# Fitting a nanobody to a helical face of a HEAT repeat protein

A surface that mixes nonpolar and charged side chains poses a chemical problem: a binder must cover the oily patches without stripping water from charges that it leaves unpaired. The helical site studied here, on a HEAT repeat domain-containing protein from Bradyrhizobium, had this mixed character, and the binder was a nanobody (VHH).

Target sequence: MGKLNDADERVRCSALHTLACDRCKEGACKPEEGEVLPKAIRLLARDPDAHVRAMAIEVVGQFVHTNALAAAAVSAAQQDDENSTVRKKAGWYVPGGPIYRRTKPRLGTIGAEQSR

Starting nanobody: QVQLVESGGGSVQAGGSLRLSCAASGSSISNYLMGWYRQAPGKQRELVAAIYSDGLPLYADFVKGRFTISRDNAKNTVYLQMNSLKPEDTAVYYCKAEKEGYSPSSEDYPYWGQGTQVTVSS

Here is the predicted structure of the unmutated complex.
């Protein structure tokens, strides 16, 4: 988590990638929403490096179905980010986007280990 | 404890503007994530805008640059400037305060105001 504040964008990007890893969700390494999401949203909104912002989408996107702030942050990036790759990636996670649809909770399948 | 009181609602014609205020008391909001939500008849309550303690704003997609959230921690107050209002914006608007260091336990319940009515006629 401290590496999200590193001066080197490659360190910040690598830290975000680790936080997005699905393998960690099965054990104690699953990031807590309350600790991780606020920092990931700030990186998505304000990090000067487009690669860091694109990777922040991977973390924030895990919460788009359950957290209105996460959904708002991804939608803002889709509309307003100066980098076209970031805008396109954010578009995958907004309502109507392919990842959003693919990860949408089904009746009776909403659990901690899935798209939440 | 935080108590929230919204004001500034009312009736306005389409294209008009309103400014909502949310005055907090009981505790400082300086460490709180503050938000505005709305609920129209027959619909679910939905996020309109939120603002972190350091001033980072977030907006729902339907806002499209028409609304601006701001905070004044010295006055313990949050504002929502609503411009270019549309009939679809008609709803009760609620202020919400929640701790930024999120905890899913019941001990960190968010605080809600009573709401203020906004009515936009065409």

All structures and binding effects were model predictions, and experiments might show something different. Each step modified the baseline, the best design up to that point. Substitutions always refer to the nanobody, and numbering is sequential along each chain, without an antibody scheme.

## 1. L58V and G101P

L58, in CDR2, rested against target I41, L69 and A73, while G101, in CDR3, grazed target G34. The two substitutions were predicted to be harmful and were dropped. No reliable binding pose emerged. Valine may have been too short, or proline may have restricted the loop.

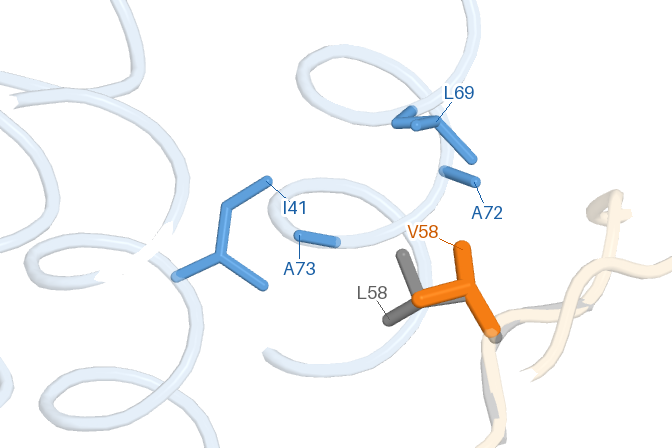
L58V overlaid on the earlier pose, with the old side chain gray, the new one orange, and target I41, L69, A72 and A73 blue. Each close-up shows one of several predicted models, with close polar atoms joined by dashes; the text goes by what most predictions agree on, which may be fewer bonds.

## 2. L33I and P57T

L33, in CDR1, lay against target L69, and P57, in CDR2, had no consistent target contact. Predicted affinity rose, and this variant became the baseline. I33 met target P38 instead, while binder L56 lost contact with target R46. Either isoleucine's different branching or a freer backbone at position 57 could have been responsible.

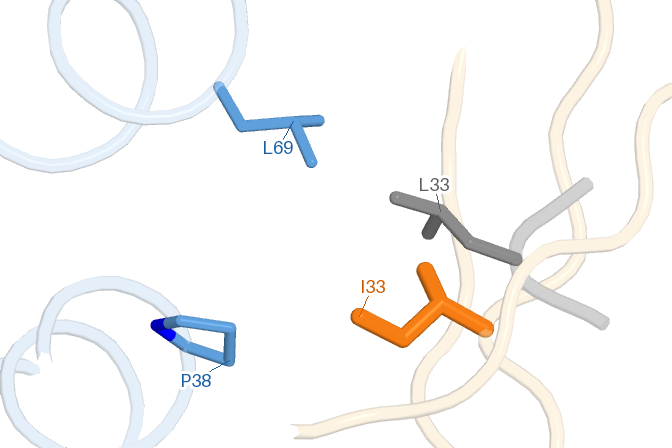
L33I beside target P38 and L69.

## 3. L56G and G101S

L56, in CDR2, contacted target A45, and G101 brushed target G34, E35 and P38. The variant was inferior by the score and was set aside. It could not be placed with confidence. Glycine probably removed useful nonpolar surface at position 56, although the serine may also have contributed.

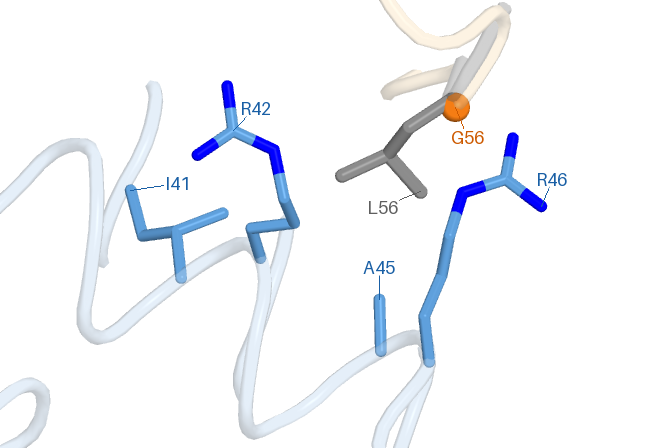
L56G overlaid on the earlier pose, near target I41, R42, A45 and R46.

## 4. I33L, L56F and Y102R

I33 touched target P38, L56 touched target A45, and Y102, in CDR3, just reached target G34. Predicted affinity fell sharply, so the baseline stood. With no dependable pose, the cause remained uncertain. A bulky ring at 56, a new charge at 102 and the reversion at 33 were all candidates.

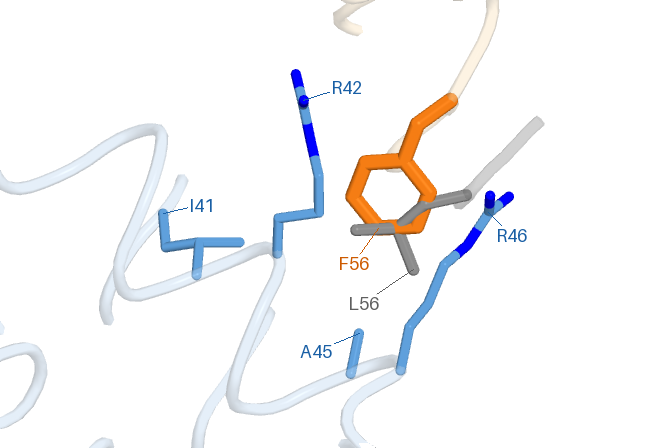
L56F with target I41, R42, A45 and R46.

## 5. Y52K

Y52, in CDR2, lay against target P38, I41 and R42 and hydrogen-bonded to the P38 backbone. Lysine was predicted to be very harmful and was rejected. The model found no convincing pose. This single substitution probably sacrificed broad packing while bringing a positive charge close to target R42.

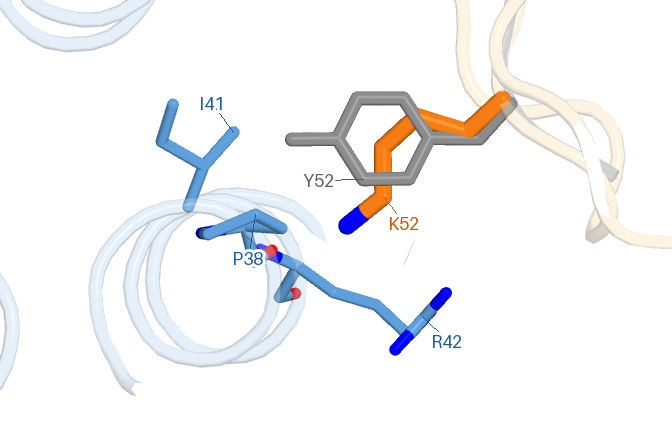
Y52K overlaid on the earlier pose, beside target P38, I41 and R42.

## 6. D54Y

D54, in CDR2, formed salt bridges with target R42 and R46 and also leaned against R46. The tyrosine variant was superior by the score and became the baseline.

Y54 lay against both arginines and made a backbone hydrogen bond to target R46. The pose shifted: binder L58 gained packing with target A72, and binder Y102 with target G34, while binder Y52 lost its contacts with target P38 and R42. Aromatic rings pair well with arginine's flat head and long stem, which, together with the shift, may have outweighed the lost salt bridges.

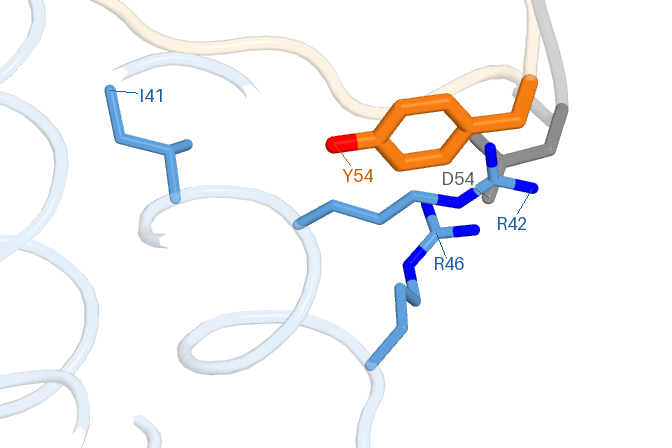
D54Y with target I41, R42 and R46.

## 7. G55D, L56G and P104Y

In CDR2, G55 grazed target R46 and L56 contacted target A45, while P104, in CDR3, had no regular partner. Predicted affinity fell steeply, and none of the three was kept. The binding geometry was unresolved. A second loss involving L56G suggested that the leucine mattered, but neither step isolated it.

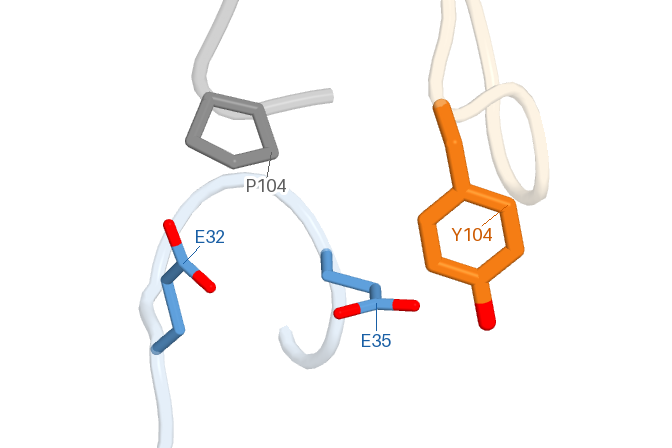
P104Y overlaid on the earlier pose, near target E32 and E35.

## 8. G55P and L58F

G55 lightly touched target R46, and L58 sat against target A72 and A73. The pair was far inferior by the score and was discarded.

F58 reached target I41, L69, A72, A73 and A76, and P55 made a backbone hydrogen bond to target R46. Binder Y52 regained its hydrogen bond to target P38, while binder Y102 lost its packing against target G34. These mostly added contacts did not explain the loss, though crowding by the ring or strain from proline might.

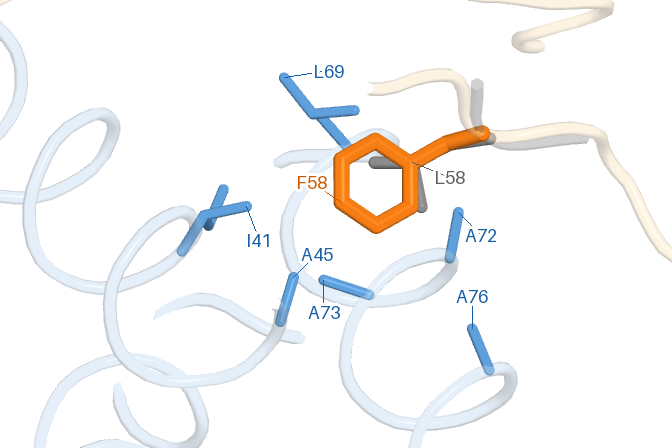
L58F among target I41, A45, L69, A72, A73 and A76.

## 9. S106D

S106, in CDR3, made no lasting contact with the target. Aspartate was predicted to be harmless but offered no clear gain, so the baseline was unchanged. D106 also lacked a partner, and its charge probably remained in water.

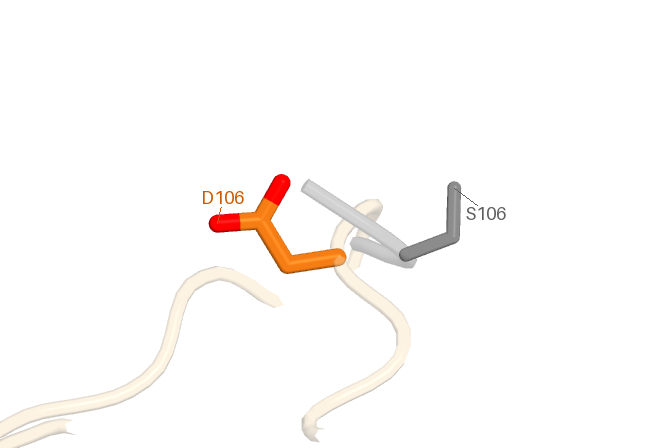
S106D, with no target residue close enough to be drawn.

## 10. Y54E, E100W and G101N

Y54 engaged target R42 and R46, while in CDR3, E100 lay against target P38 and G101 skimmed target G34, E35 and P38. Predicted affinity fell, and the variant was dropped.

E54 packed and formed a salt bridge with target R42 but did not engage R46. W100 covered target P38 and K39, and N101 brushed target G34 and E35. Binder Y52 recovered its contacts with target P38 and R42, while binder L58 lost target A72. Giving up R46 may have cost more than the new contacts supplied, but the three effects were inseparable.

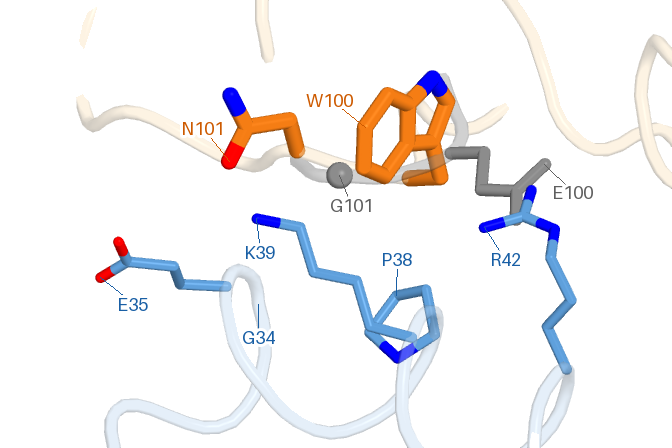
E100W and G101N with target G34, E35, P38, K39 and R42.

## 11. Y52N, Y102K and P110R

Y52 contacted target I41. Y102 lay against target G34, their backbones joined by a hydrogen bond, and P110, in CDR3, had no stable contact. The combination was predicted to be very harmful and was not retained. No trustworthy pose was obtained. Losing two aromatic contacts was a plausible cause, as was adding two positive charges against an arginine-bearing site.

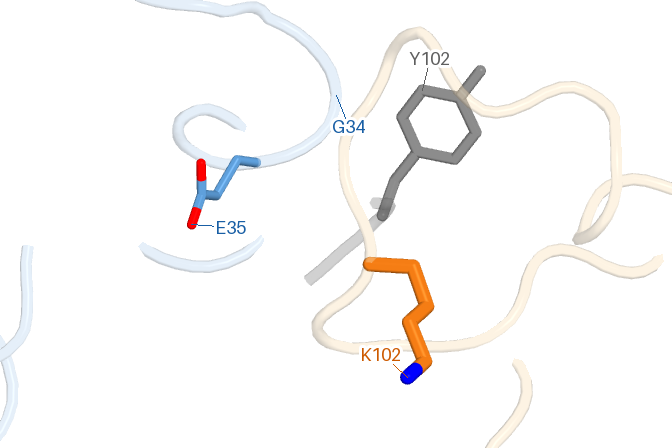
Y102K overlaid on the earlier pose, beside target G34 and E35.

## 12. Y54I, G101S and P104L

Y54 rested on target R42 and R46, G101 grazed target G34, E35 and P38, and P104 had no consistent partner. By the score this variant was far inferior, leaving the baseline in place. Its placement was uncertain. Isoleucine offers arginine neither a ring nor a negative charge, which may have mattered alongside the CDR3 changes.

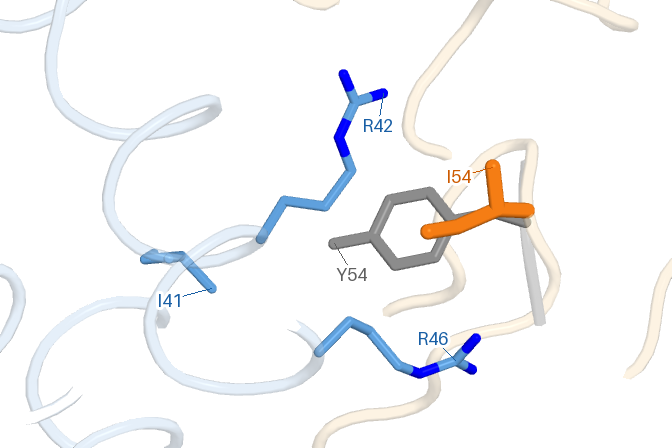
Y54I near target I41, R42 and R46.

## 13. S105D

S105, in CDR3, had no persistent target contact. Predicted affinity held about level, and the substitution was not carried forward. D105 found no partner either, although binder Y102 gained contact with target E35. Like its neighbour, this position probably tolerated charge because it lay outside the interface.

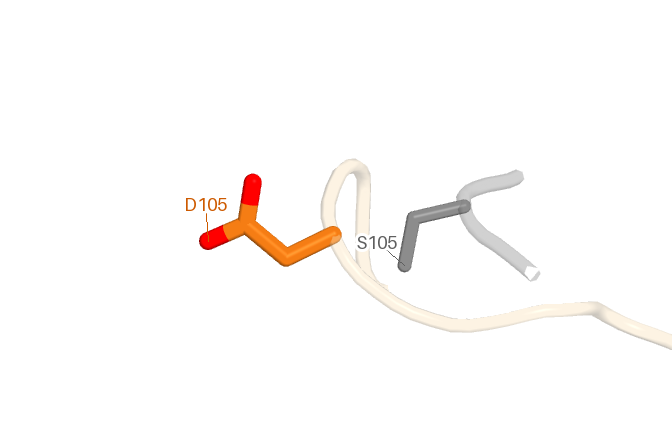
S105D, with no target residue near enough to appear.

## 14. L58F

L58, which contacted target A72 and A73, was now replaced on its own. Predicted affinity fell sharply, and leucine stayed. No reliable pose was found. Phenylalanine was thus sufficient for a large loss without the proline of step 8, probably because its rigid ring fitted this nonpolar patch poorly.

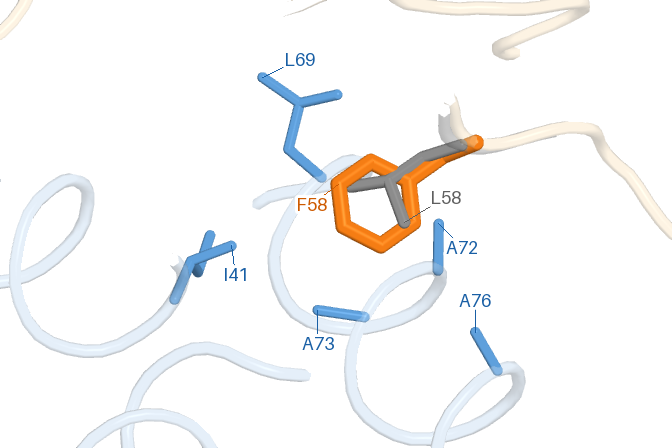
L58F with target I41, L69, A72, A73 and A76.

## 15. Y52I, L58Y and Y109F

Y52 touched target I41, L58 touched target A72 and A73, and Y109, in CDR3, had no regular contact. Together the substitutions were predicted to be very harmful and were rejected. The complex could not be modelled confidently. Another ring at 58 was a likely contributor, given step 14, but the other substitutions could not be cleared.

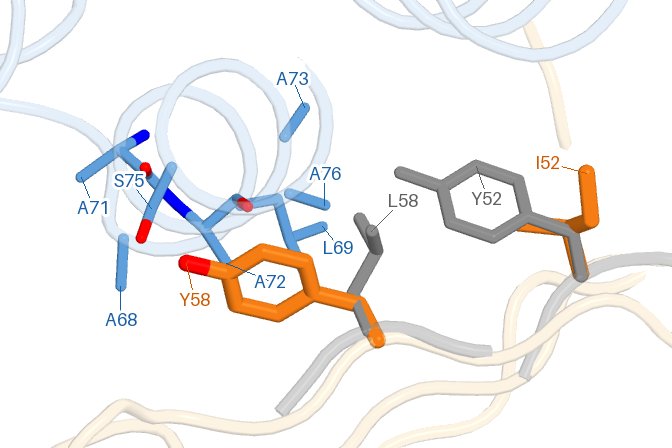
L58Y and Y52I overlaid on the earlier pose, with target residues including L69, A72, A73 and A76.

## 16. E100R and G101N

E100 lay against target P38, and G101 brushed target G34, E35 and P38. The result was far inferior by the score, and the baseline was kept. No clear pose emerged. Reversing the charge at 100 may have caused repulsion from target K39 and R42, while asparagine may have disfavoured a loop shape open to glycine.

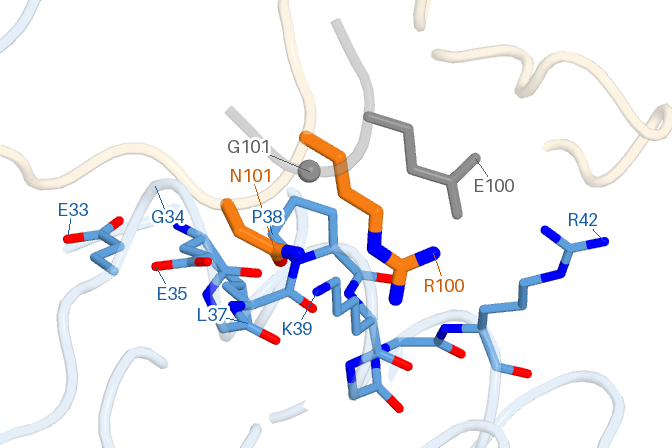
E100R and G101N overlaid on the earlier pose, along target residues E33 to R42.

## 17. Y52E and P104V

Y52 rested against target I41, whereas P104 had no lasting contact. Predicted affinity fell by a wide margin, and both substitutions were dropped. The binding mode was undetermined. As with lysine earlier, a charge at 52 may have suited the nonpolar surface around target I41 poorly, though P104V was not tested alone.

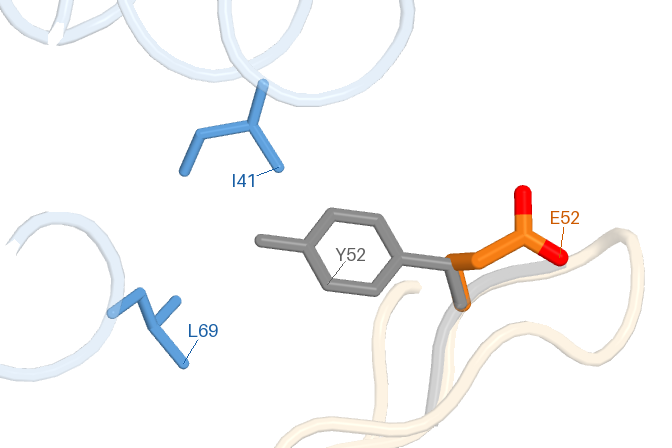
Y52E overlaid on the earlier pose, near target I41 and L69.

## 18. Y52L, Y54D and S106D

Y52 contacted target I41, Y54 engaged target R42 and R46, and S106 had no partner. The combination was predicted to be helpful and became the baseline.

L52 settled against target P38 and R42, and the restored D54 formed salt bridges with both arginines. Binder S53 gained a hydrogen bond to target R42, and binder L56 gained packing with target I41 and R42. Binder L58 lost its packing with target A72, as did binder Y102 with target G34.

Since S106D alone had changed little, the gain probably arose in CDR2. Tyrosine had outperformed aspartate at 54 when Y52 was present, so the two positions may have been coupled, with the smaller leucine letting the loop fit around target R42.

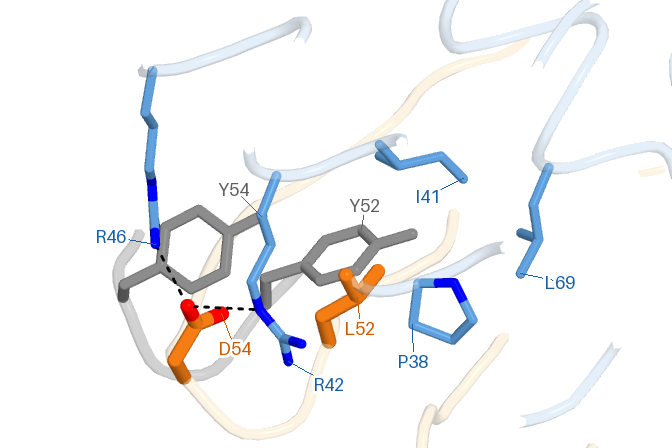
Y54D and Y52L with target P38, I41, R42, R46 and L69.

## 19. S53K and L56I

S53 hydrogen-bonded to target R42, and L56 spanned target I41, R42, A45 and R46. This variant was inferior by the score and was not adopted. K53 had no consistent contact, I56 no longer reached target I41, and binder L52 lost target R42. Both the missing hydrogen bond and the reduced packing could have contributed.

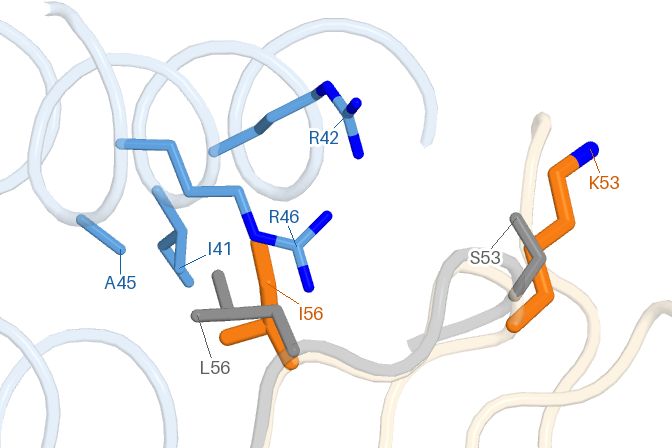
L56I and S53K beside target I41, R42, A45 and R46.

## What the target wants from a binder

The best design came from step 18. It differed from the start by L33I, Y52L, P57T and S106D, was far superior to it by the score, and had a confidently predicted interface.

Final nanobody: QVQLVESGGGSVQAGGSLRLSCAASGSSISNYIMGWYRQAPGKQRELVAAILSDGLTLYADFVKGRFTISRDNAKNTVYLQMNSLKPEDTAVYYCKAEKEGYSPSDEDYPYWGQGTQVTVSS

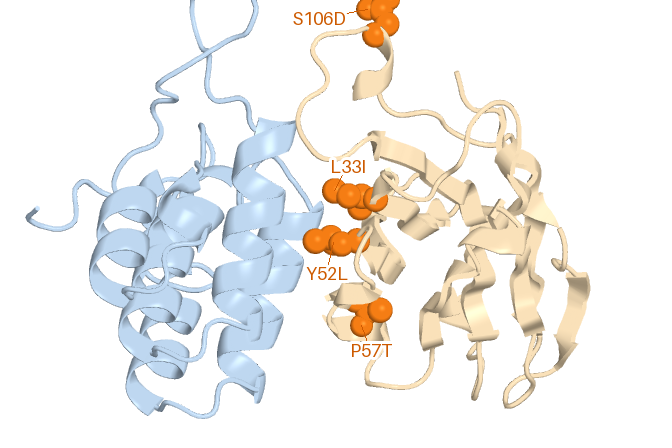
The final complex, with the target pale blue, the binder pale orange, and side chains that differ from the start as orange spheres.

The predictions favoured an interface centred on CDR2, with leucine at three positions. L52 covered target P38 and R42, L56 spanned target I41, R42, A45 and R46, and L58 fitted against target I41, L69 and A73. Binder I33 and framework L47 extended this nonpolar surface around target L69.

They also favoured polar partners for the target's arginines: a small hydrogen-bonding S53 and an acidic E100 for R42, and D54 for both R42 and R46. Tyrosine was the preferred residue at 54 when 52 was also tyrosine. At the edges, framework D61 hydrogen-bonded to target S75 and Q79, and binder Y102 lay against target E35. Binder positions 105 and 106 tolerated aspartate.

The clearest substitutions to avoid were L58F and Y52K, each predicted to be very harmful alone. Every variant that replaced binder L56, E100, G101 or Y102 also lost ground, although always alongside other substitutions. Overall, the predictions favoured well-fitted leucines on the nonpolar patches and acidic partners near the arginines over extra bulk at 58 or added positive charge.